The target was the Activator of Hsp90 ATPase homologue 1/2-like C-terminal domain-containing protein from a Gammaproteobacteria bacterium.

Target sequence: MTTGNERDGWASFSGTGASQRRVELKRTINAPIRRVWDALTVEMPNWAGTLIEPHEGGRAAQGDADECGEGPVQDGTIKVLQPPYIFEFTWNDSLPDEGLVRYDLTELDEAHTLLTLVQYVPESQVEWAAPGLHQVVERFAIYVETGSVDSIREGRFMELHGIYRAQGLI

Starting minibinder sequence: MKIFSKSKKYREIREKLEKYIKENDATLEEVFKEFFKIAKEVFGSDFRGNIPVEAYSDVDELYKKIRQ

All structures and shifts in binding described here were computed, not measured.

## Variant 1: F43→L, D60→E

Binder F43, in helix 2, lay against target V73, and binder D60, in helix 3, against target W128. When F43→L and D60→E were examined together, predicted binding was diminished, and the starting design remained the running best.

L43 only grazed target D64, and binder K9 also lost target V73. E60 hydrogen-bonded to target W128 but sat near target E127. Lost packing or repulsion between the carboxylates could have outweighed the new bond.

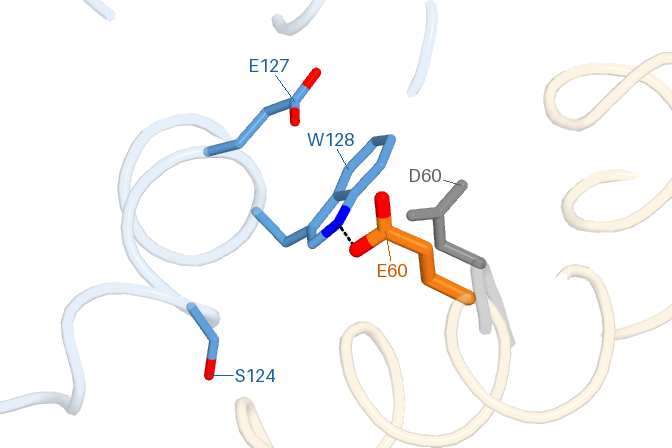
Binder D60→E, with the old side chain in gray, the new one in orange, and target S124, E127 and W128 in blue. These views use one predicted model apiece and draw its polar contacts as dashes; a bond that most other predictions lack is treated as absent in the text.

## Variant 2: K40→T, S57→D

Binder K40, in helix 2, had no lasting target contact, while S57, in helix 3, brushed target Q125 and W128. The computed outcome of K40→T with S57→D was a large loss of binding, and both were dropped.

The binder could not be placed reliably on the target, leaving no contacts to explain the loss.

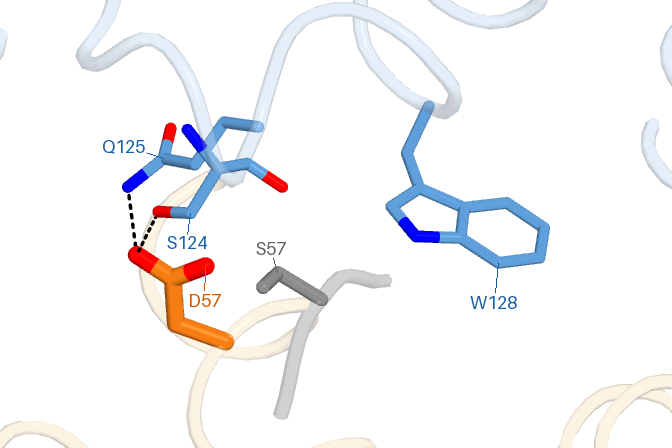
Binder S57→D with target S124, Q125 and W128.

## Variant 3: N50→I, V53→I

Binder N50, in the loop before helix 3, rested on target A48, and V53, within that helix, met target Q125, W128 and A129. Introducing N50→I and V53→I greatly strengthened modelled binding, and this variant became the running best.

I50 kept target A48, reached V136 and formed a backbone hydrogen bond with Q62. I53 exchanged target Q125 for L133. Elsewhere, binder F36 gained target E154, and binder R48 traded a hydrogen bond with target R139 for one with V149. The isoleucines probably covered this nonpolar surface more fully, though their contributions were not separated.

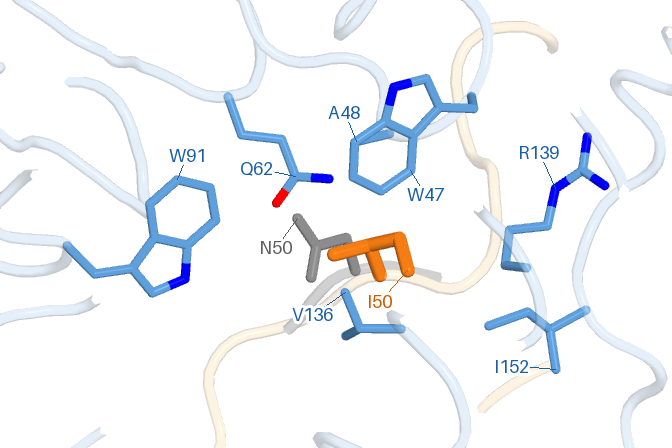
Binder N50→I with target residues including W47, A48, Q62 and V136.

## Variant 4: E29→D, F43→M

In binder helix 2, E29 leaned on target M158 and F43 on target V73. The predicted effect of E29→D with F43→M was strongly unfavorable, and neither was kept.

M43 still met target V73, but the shorter D29 hardly reached M158. Binder K33 and F36 lost target G155 and E154, respectively. Helix 2 may have loosened against this stretch of the target, through either change or both.

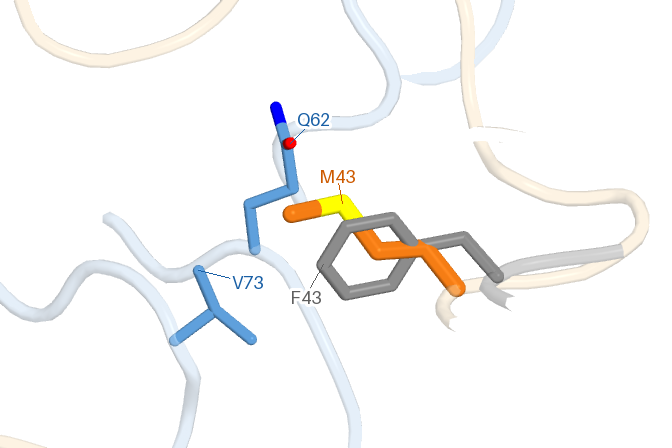
Binder F43→M with target Q62 and V73.

## Variant 5: F32→I, P52→I

Binder F32, in helix 2, nestled among target W128, F157 and M158, and loop residue P52 touched target Q74. For F32→I with P52→I, binding was expected to fall sharply, so the running best stood.

I32 lost target F157, and I52 scarcely met Q74. Binder R48 also let go of target N46 and W47. A branched aliphatic side chain plausibly fitted the aromatic cluster less well than a flat ring, and removing proline may have slackened the loop.

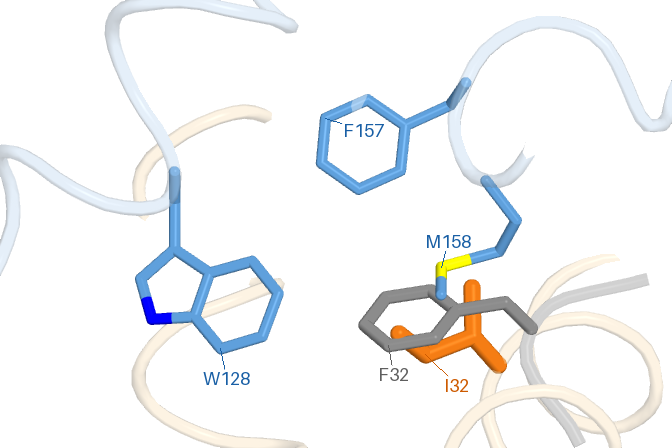
Binder F32→I with target W128, F157 and M158.

## Variant 6: Y10→F, F32→L

Binder Y10, in helix 1, sat on target V73, and F32 on target W128, F157 and M158. After Y10→F and F32→L, predicted binding was far worse than that of the running best, and the pair was discarded.

F10 retained target V73, but L32 missed F157 and the binder shifted, with its R48 again losing target N46 and W47. The resemblance to the isoleucine variant suggested that position 32 needed its ring, although neither replacement was tried alone.

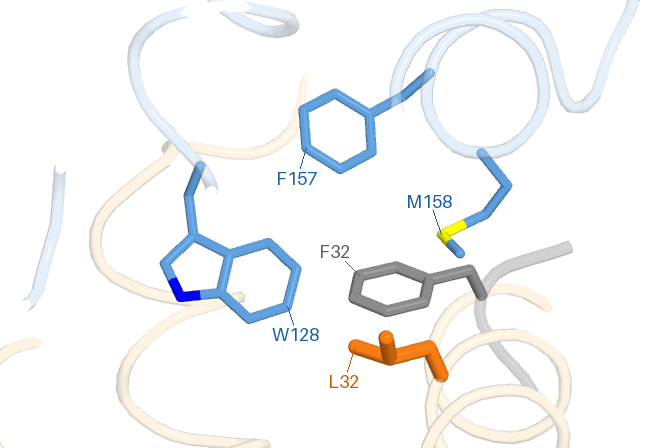
Binder F32→L with target W128, F157 and M158.

## Variant 7: Y10→F, R11→E

In binder helix 1, Y10 contacted target V73 and R11 formed a salt bridge with target E70. Here Y10→F and R11→E were examined. They diminished computed binding and were not carried forward.

F10 again stayed on target V73, whereas E11 found no stable partner. Reversing the charge removed the salt bridge, a likely cost, but a role for the missing tyrosine hydroxyl could not be excluded.

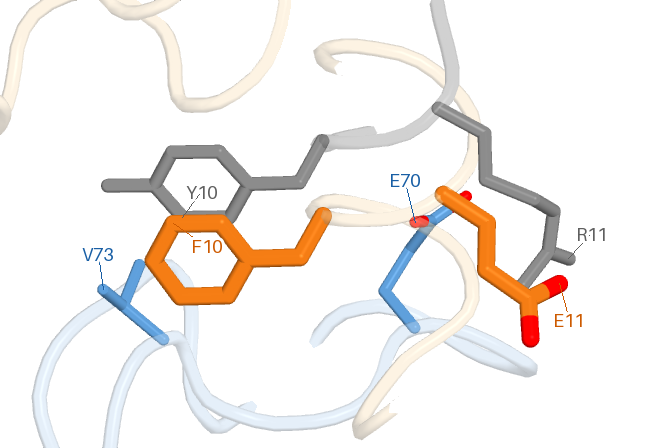
Binder Y10→F and R11→E with target E70 and V73.

## Variant 8: A55→F

Binder A55, in helix 3, made no persistent contact with the target. The predicted outcome of A55→F was a loss of binding, so alanine stayed.

F55 did not engage the target either. Contacts were rearranged elsewhere: binder I50 gained target R139, while binder F36 lost target E154 and binder R48 lost its hydrogen bond to target V149. The added bulk may have acted indirectly, but no local contact explained the result.

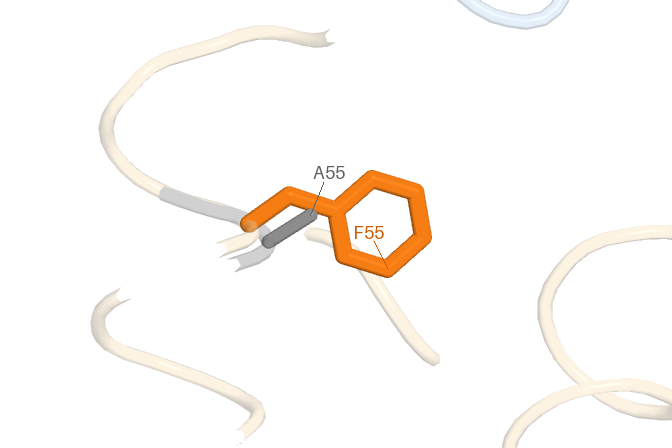
Binder A55→F, with no target residue near enough to draw.

## Variant 9: F36→A, R48→E, E54→D

Binder F36, in helix 2, covered target E154 and F157. Binder loop residue R48 lay along target W47, A48 and V149, with hydrogen bonds involving backbone atoms to N46, V149, S151 and I152. Binder E54, in helix 3, touched target L95, close to the like-charged E98. Together, F36→A, R48→E and E54→D greatly weakened modelled binding and were rejected.

Neither A36 nor E48 held a steady contact, and D54 only skimmed target Q74, N92 and Q125. The binder moved, and helix 2 lost further packing on target G155, F157 and M158. Removing both the ring and the arginine network probably unseated it, though no single change could be blamed.

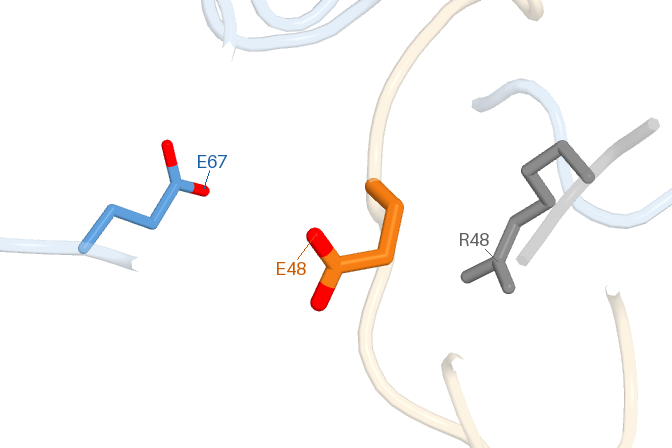
Binder R48→E with target E67, the old binder superimposed on the new pose.

## Variant 10: I3→L, I50→E

Binder I3, in the N-terminal loop, touched target L95. Binder I50 sat against target A48 and V136, with a backbone hydrogen bond to Q62. The computed effect of I3→L with I50→E was highly unfavorable, and both isoleucines were retained.

L3 made only glancing contact with target V73 and Q74. E50 kept target A48 but lost V136 and Q62. A carboxylate is costly to bury and probably suited this nonpolar patch poorly, although I3→L may have contributed.

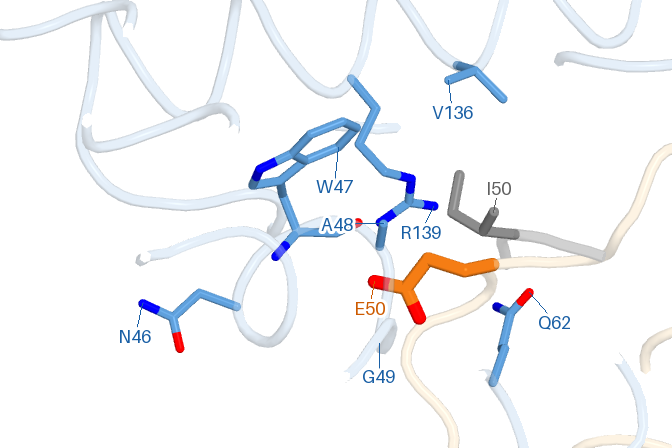
Binder I50→E with target residues including W47, A48, Q62 and V136.

## Variant 11: D46→K

Binder D46, in the loop after helix 2, lightly brushed target G49. For D46→K, binding was expected to rise, and the variant became the running best.

K46 had no steady partner, and binder R48 lost hydrogen bonds to target V149 and S151, so direct contacts did not explain the gain. Longer-range electrostatics might: D46 had approached target D64 in variants 5 and 10, and lysine would relieve such repulsion.

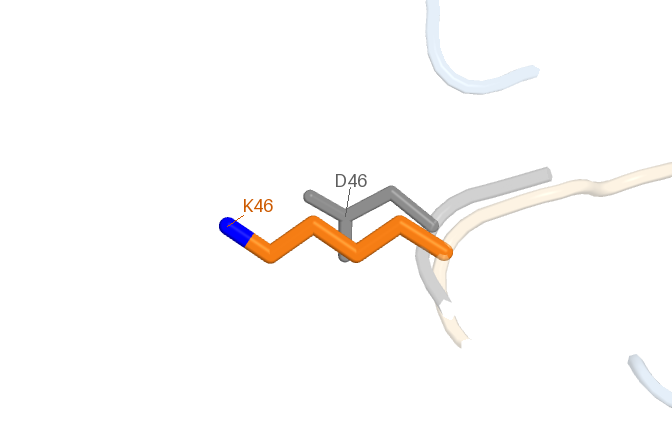
Binder D46→K, with no target residue close enough to show.

## Variant 12: K9→V

Binder K9, in helix 1, had no sustained target contact in the running best. After K9→V, predicted binding was worse than that of the running best, and the variant was set aside.

V9 picked up target C68 and binder I50 regained its backbone hydrogen bond with target Q62, while binder R48 slipped off target V149. These mixed shifts gave no clear explanation, though losing a positive charge near an acidic target loop may have mattered.

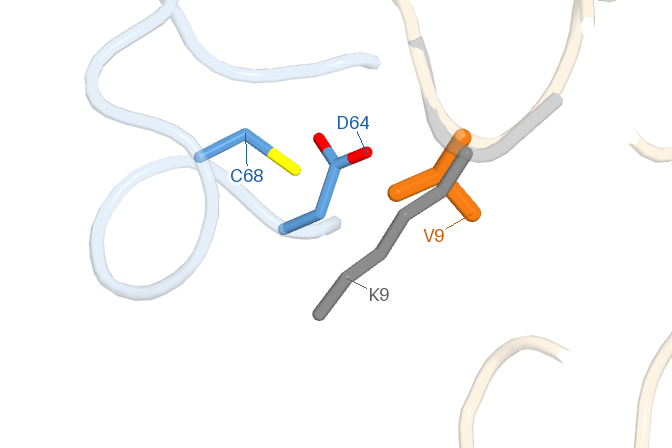
Binder K9→V with target D64 and C68.

## Variant 13: I50→V

Binder loop residue I50 rested on target A48 and V136. Here I50→V was examined alone. Modelled binding was diminished, and isoleucine stayed.

V50 touched the same target residues. Valine is one methylene smaller, so it probably filled the space less completely. This suggested that size mattered at this position as well as hydrophobicity.

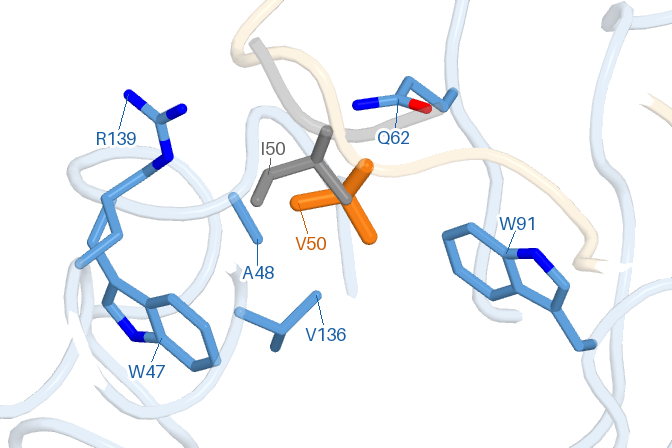
Binder I50→V with target residues including W47, A48, V136 and R139.

## Variant 14: Y10→E

Binder Y10, in helix 1, lay against target V73. The predicted outcome of Y10→E was a large loss of binding, leaving the running best unchanged.

E10 hardly reached target V73, and binder I3 lost that residue too. Farther away, binder F36 and R48 lost target E154 and V149, respectively. Since phenylalanine had preserved the V73 contact, the ring likely supplied a broad nonpolar face that glutamate could not.

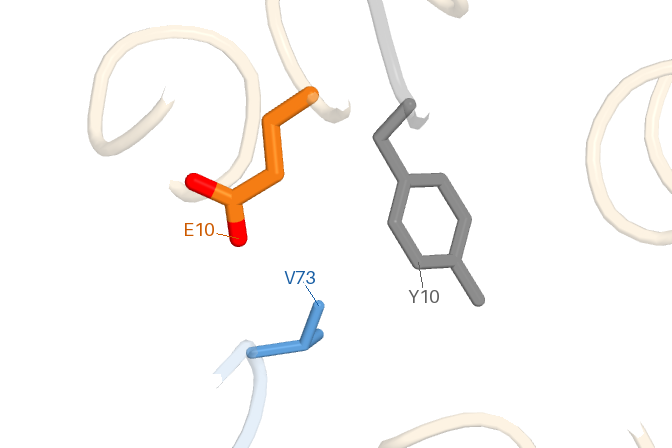
Binder Y10→E with target V73.

## Variant 15: F43→L, R48→K

Binder F43, in helix 2, no longer had a steady target contact. Binder loop residue R48 hydrogen-bonded to the backbone of target N46 and lay on W47, A48 and V149. Making F43→L and R48→K weakened computed binding, and neither was adopted.

L43 stayed off the target. K48 touched target N46, W47 and A48 and gained a backbone hydrogen bond with R139, but lost the N46 bond and V149. Lysine apparently kept the charge without replacing arginine's reach and bonding geometry. However, F43→L had also appeared in variant 1 and may have shared the cost.

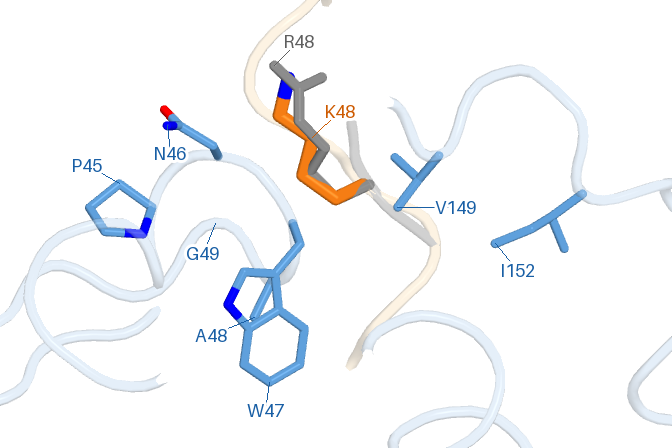
Binder R48→K with target residues including N46, W47, A48 and V149.

## Variant 16: K9→V, E15→K, I51→F

Binder K9 and E15, in helix 1, and I51, in the loop before helix 3, all lacked lasting target contacts. For K9→V, E15→K and I51→F together, binding was expected to rise, and the variant became the running best.

None of the new side chains steadily engaged the target, but binder I50 gained target W47 and binder Y56 gained target G132. Because K9→V alone had been unfavorable, the benefit presumably came from the other changes or from the combination. F51 might have adjusted the loop's packing, and K15 might have complemented the target's acidic surface.

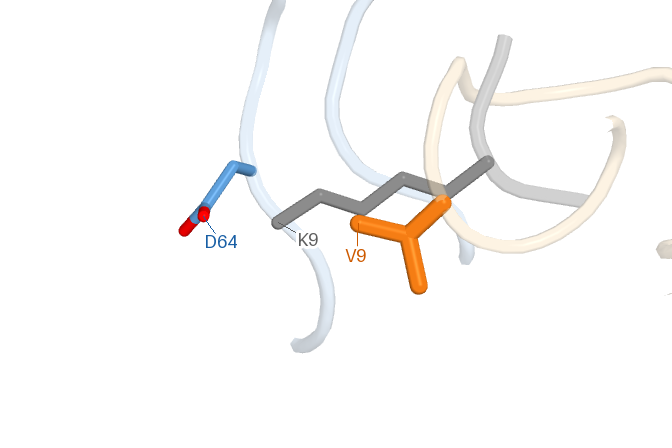
Binder K9→V with target D64.

## The overall best design

Variant 16 was the best overall, carrying K9→V, E15→K, D46→K, N50→I, I51→F and V53→I. Its predicted binding was far better than that of the starting design, and its interface was modelled with confidence.

Final sequence: MKIFSKSKVYREIRKKLEKYIKENDATLEEVFKEFFKIAKEVFGSKFRGIFPIEAYSDVDELYKKIRQ

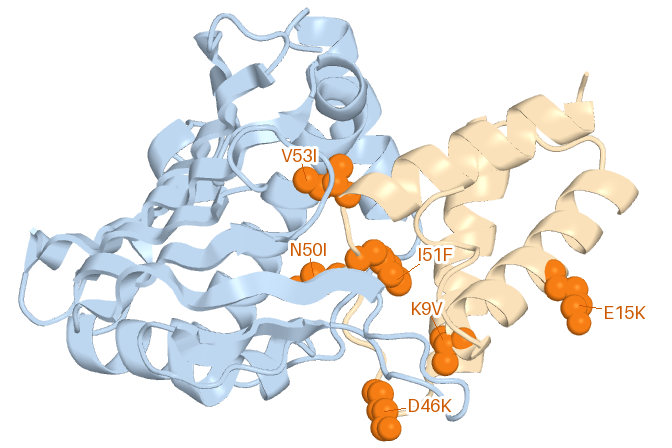
The whole final complex, with the target in pale blue, the binder in pale orange and side chains that differ from the start as orange spheres.

## What the predictions favored

The predictions favored nonpolar side chains large enough to cover the target's hydrophobic surface. Binder I50 lay against target W47, A48, V136 and R139, and binder I53 against target Q125, W128, A129 and L133. Aromatic binder residues F32, F36 and Y56 gathered around target W128, F157 and M158, while the ring of binder Y10 covered target V73.

Among polar residues, the favored design kept binder R48 bonded to the backbone of target N46, binder R11 paired with target E70, and binder S57 bonded to target Q125. Lysine was preferred to aspartate at binder position 46, even without a direct contact.

The clearest things to avoid, each tried alone, were glutamate at binder position 10, the smaller valine at 50 and phenylalanine at 55. Valine at 9 was accepted only in combination. With less certainty, because they came with other changes, the predictions also disfavored aliphatic replacements for binder F32, F36, F43 or P52, lysine at 48, a shorter acid at 29, a longer one at 60, and new negative charges at 11, 48, 50 or 57.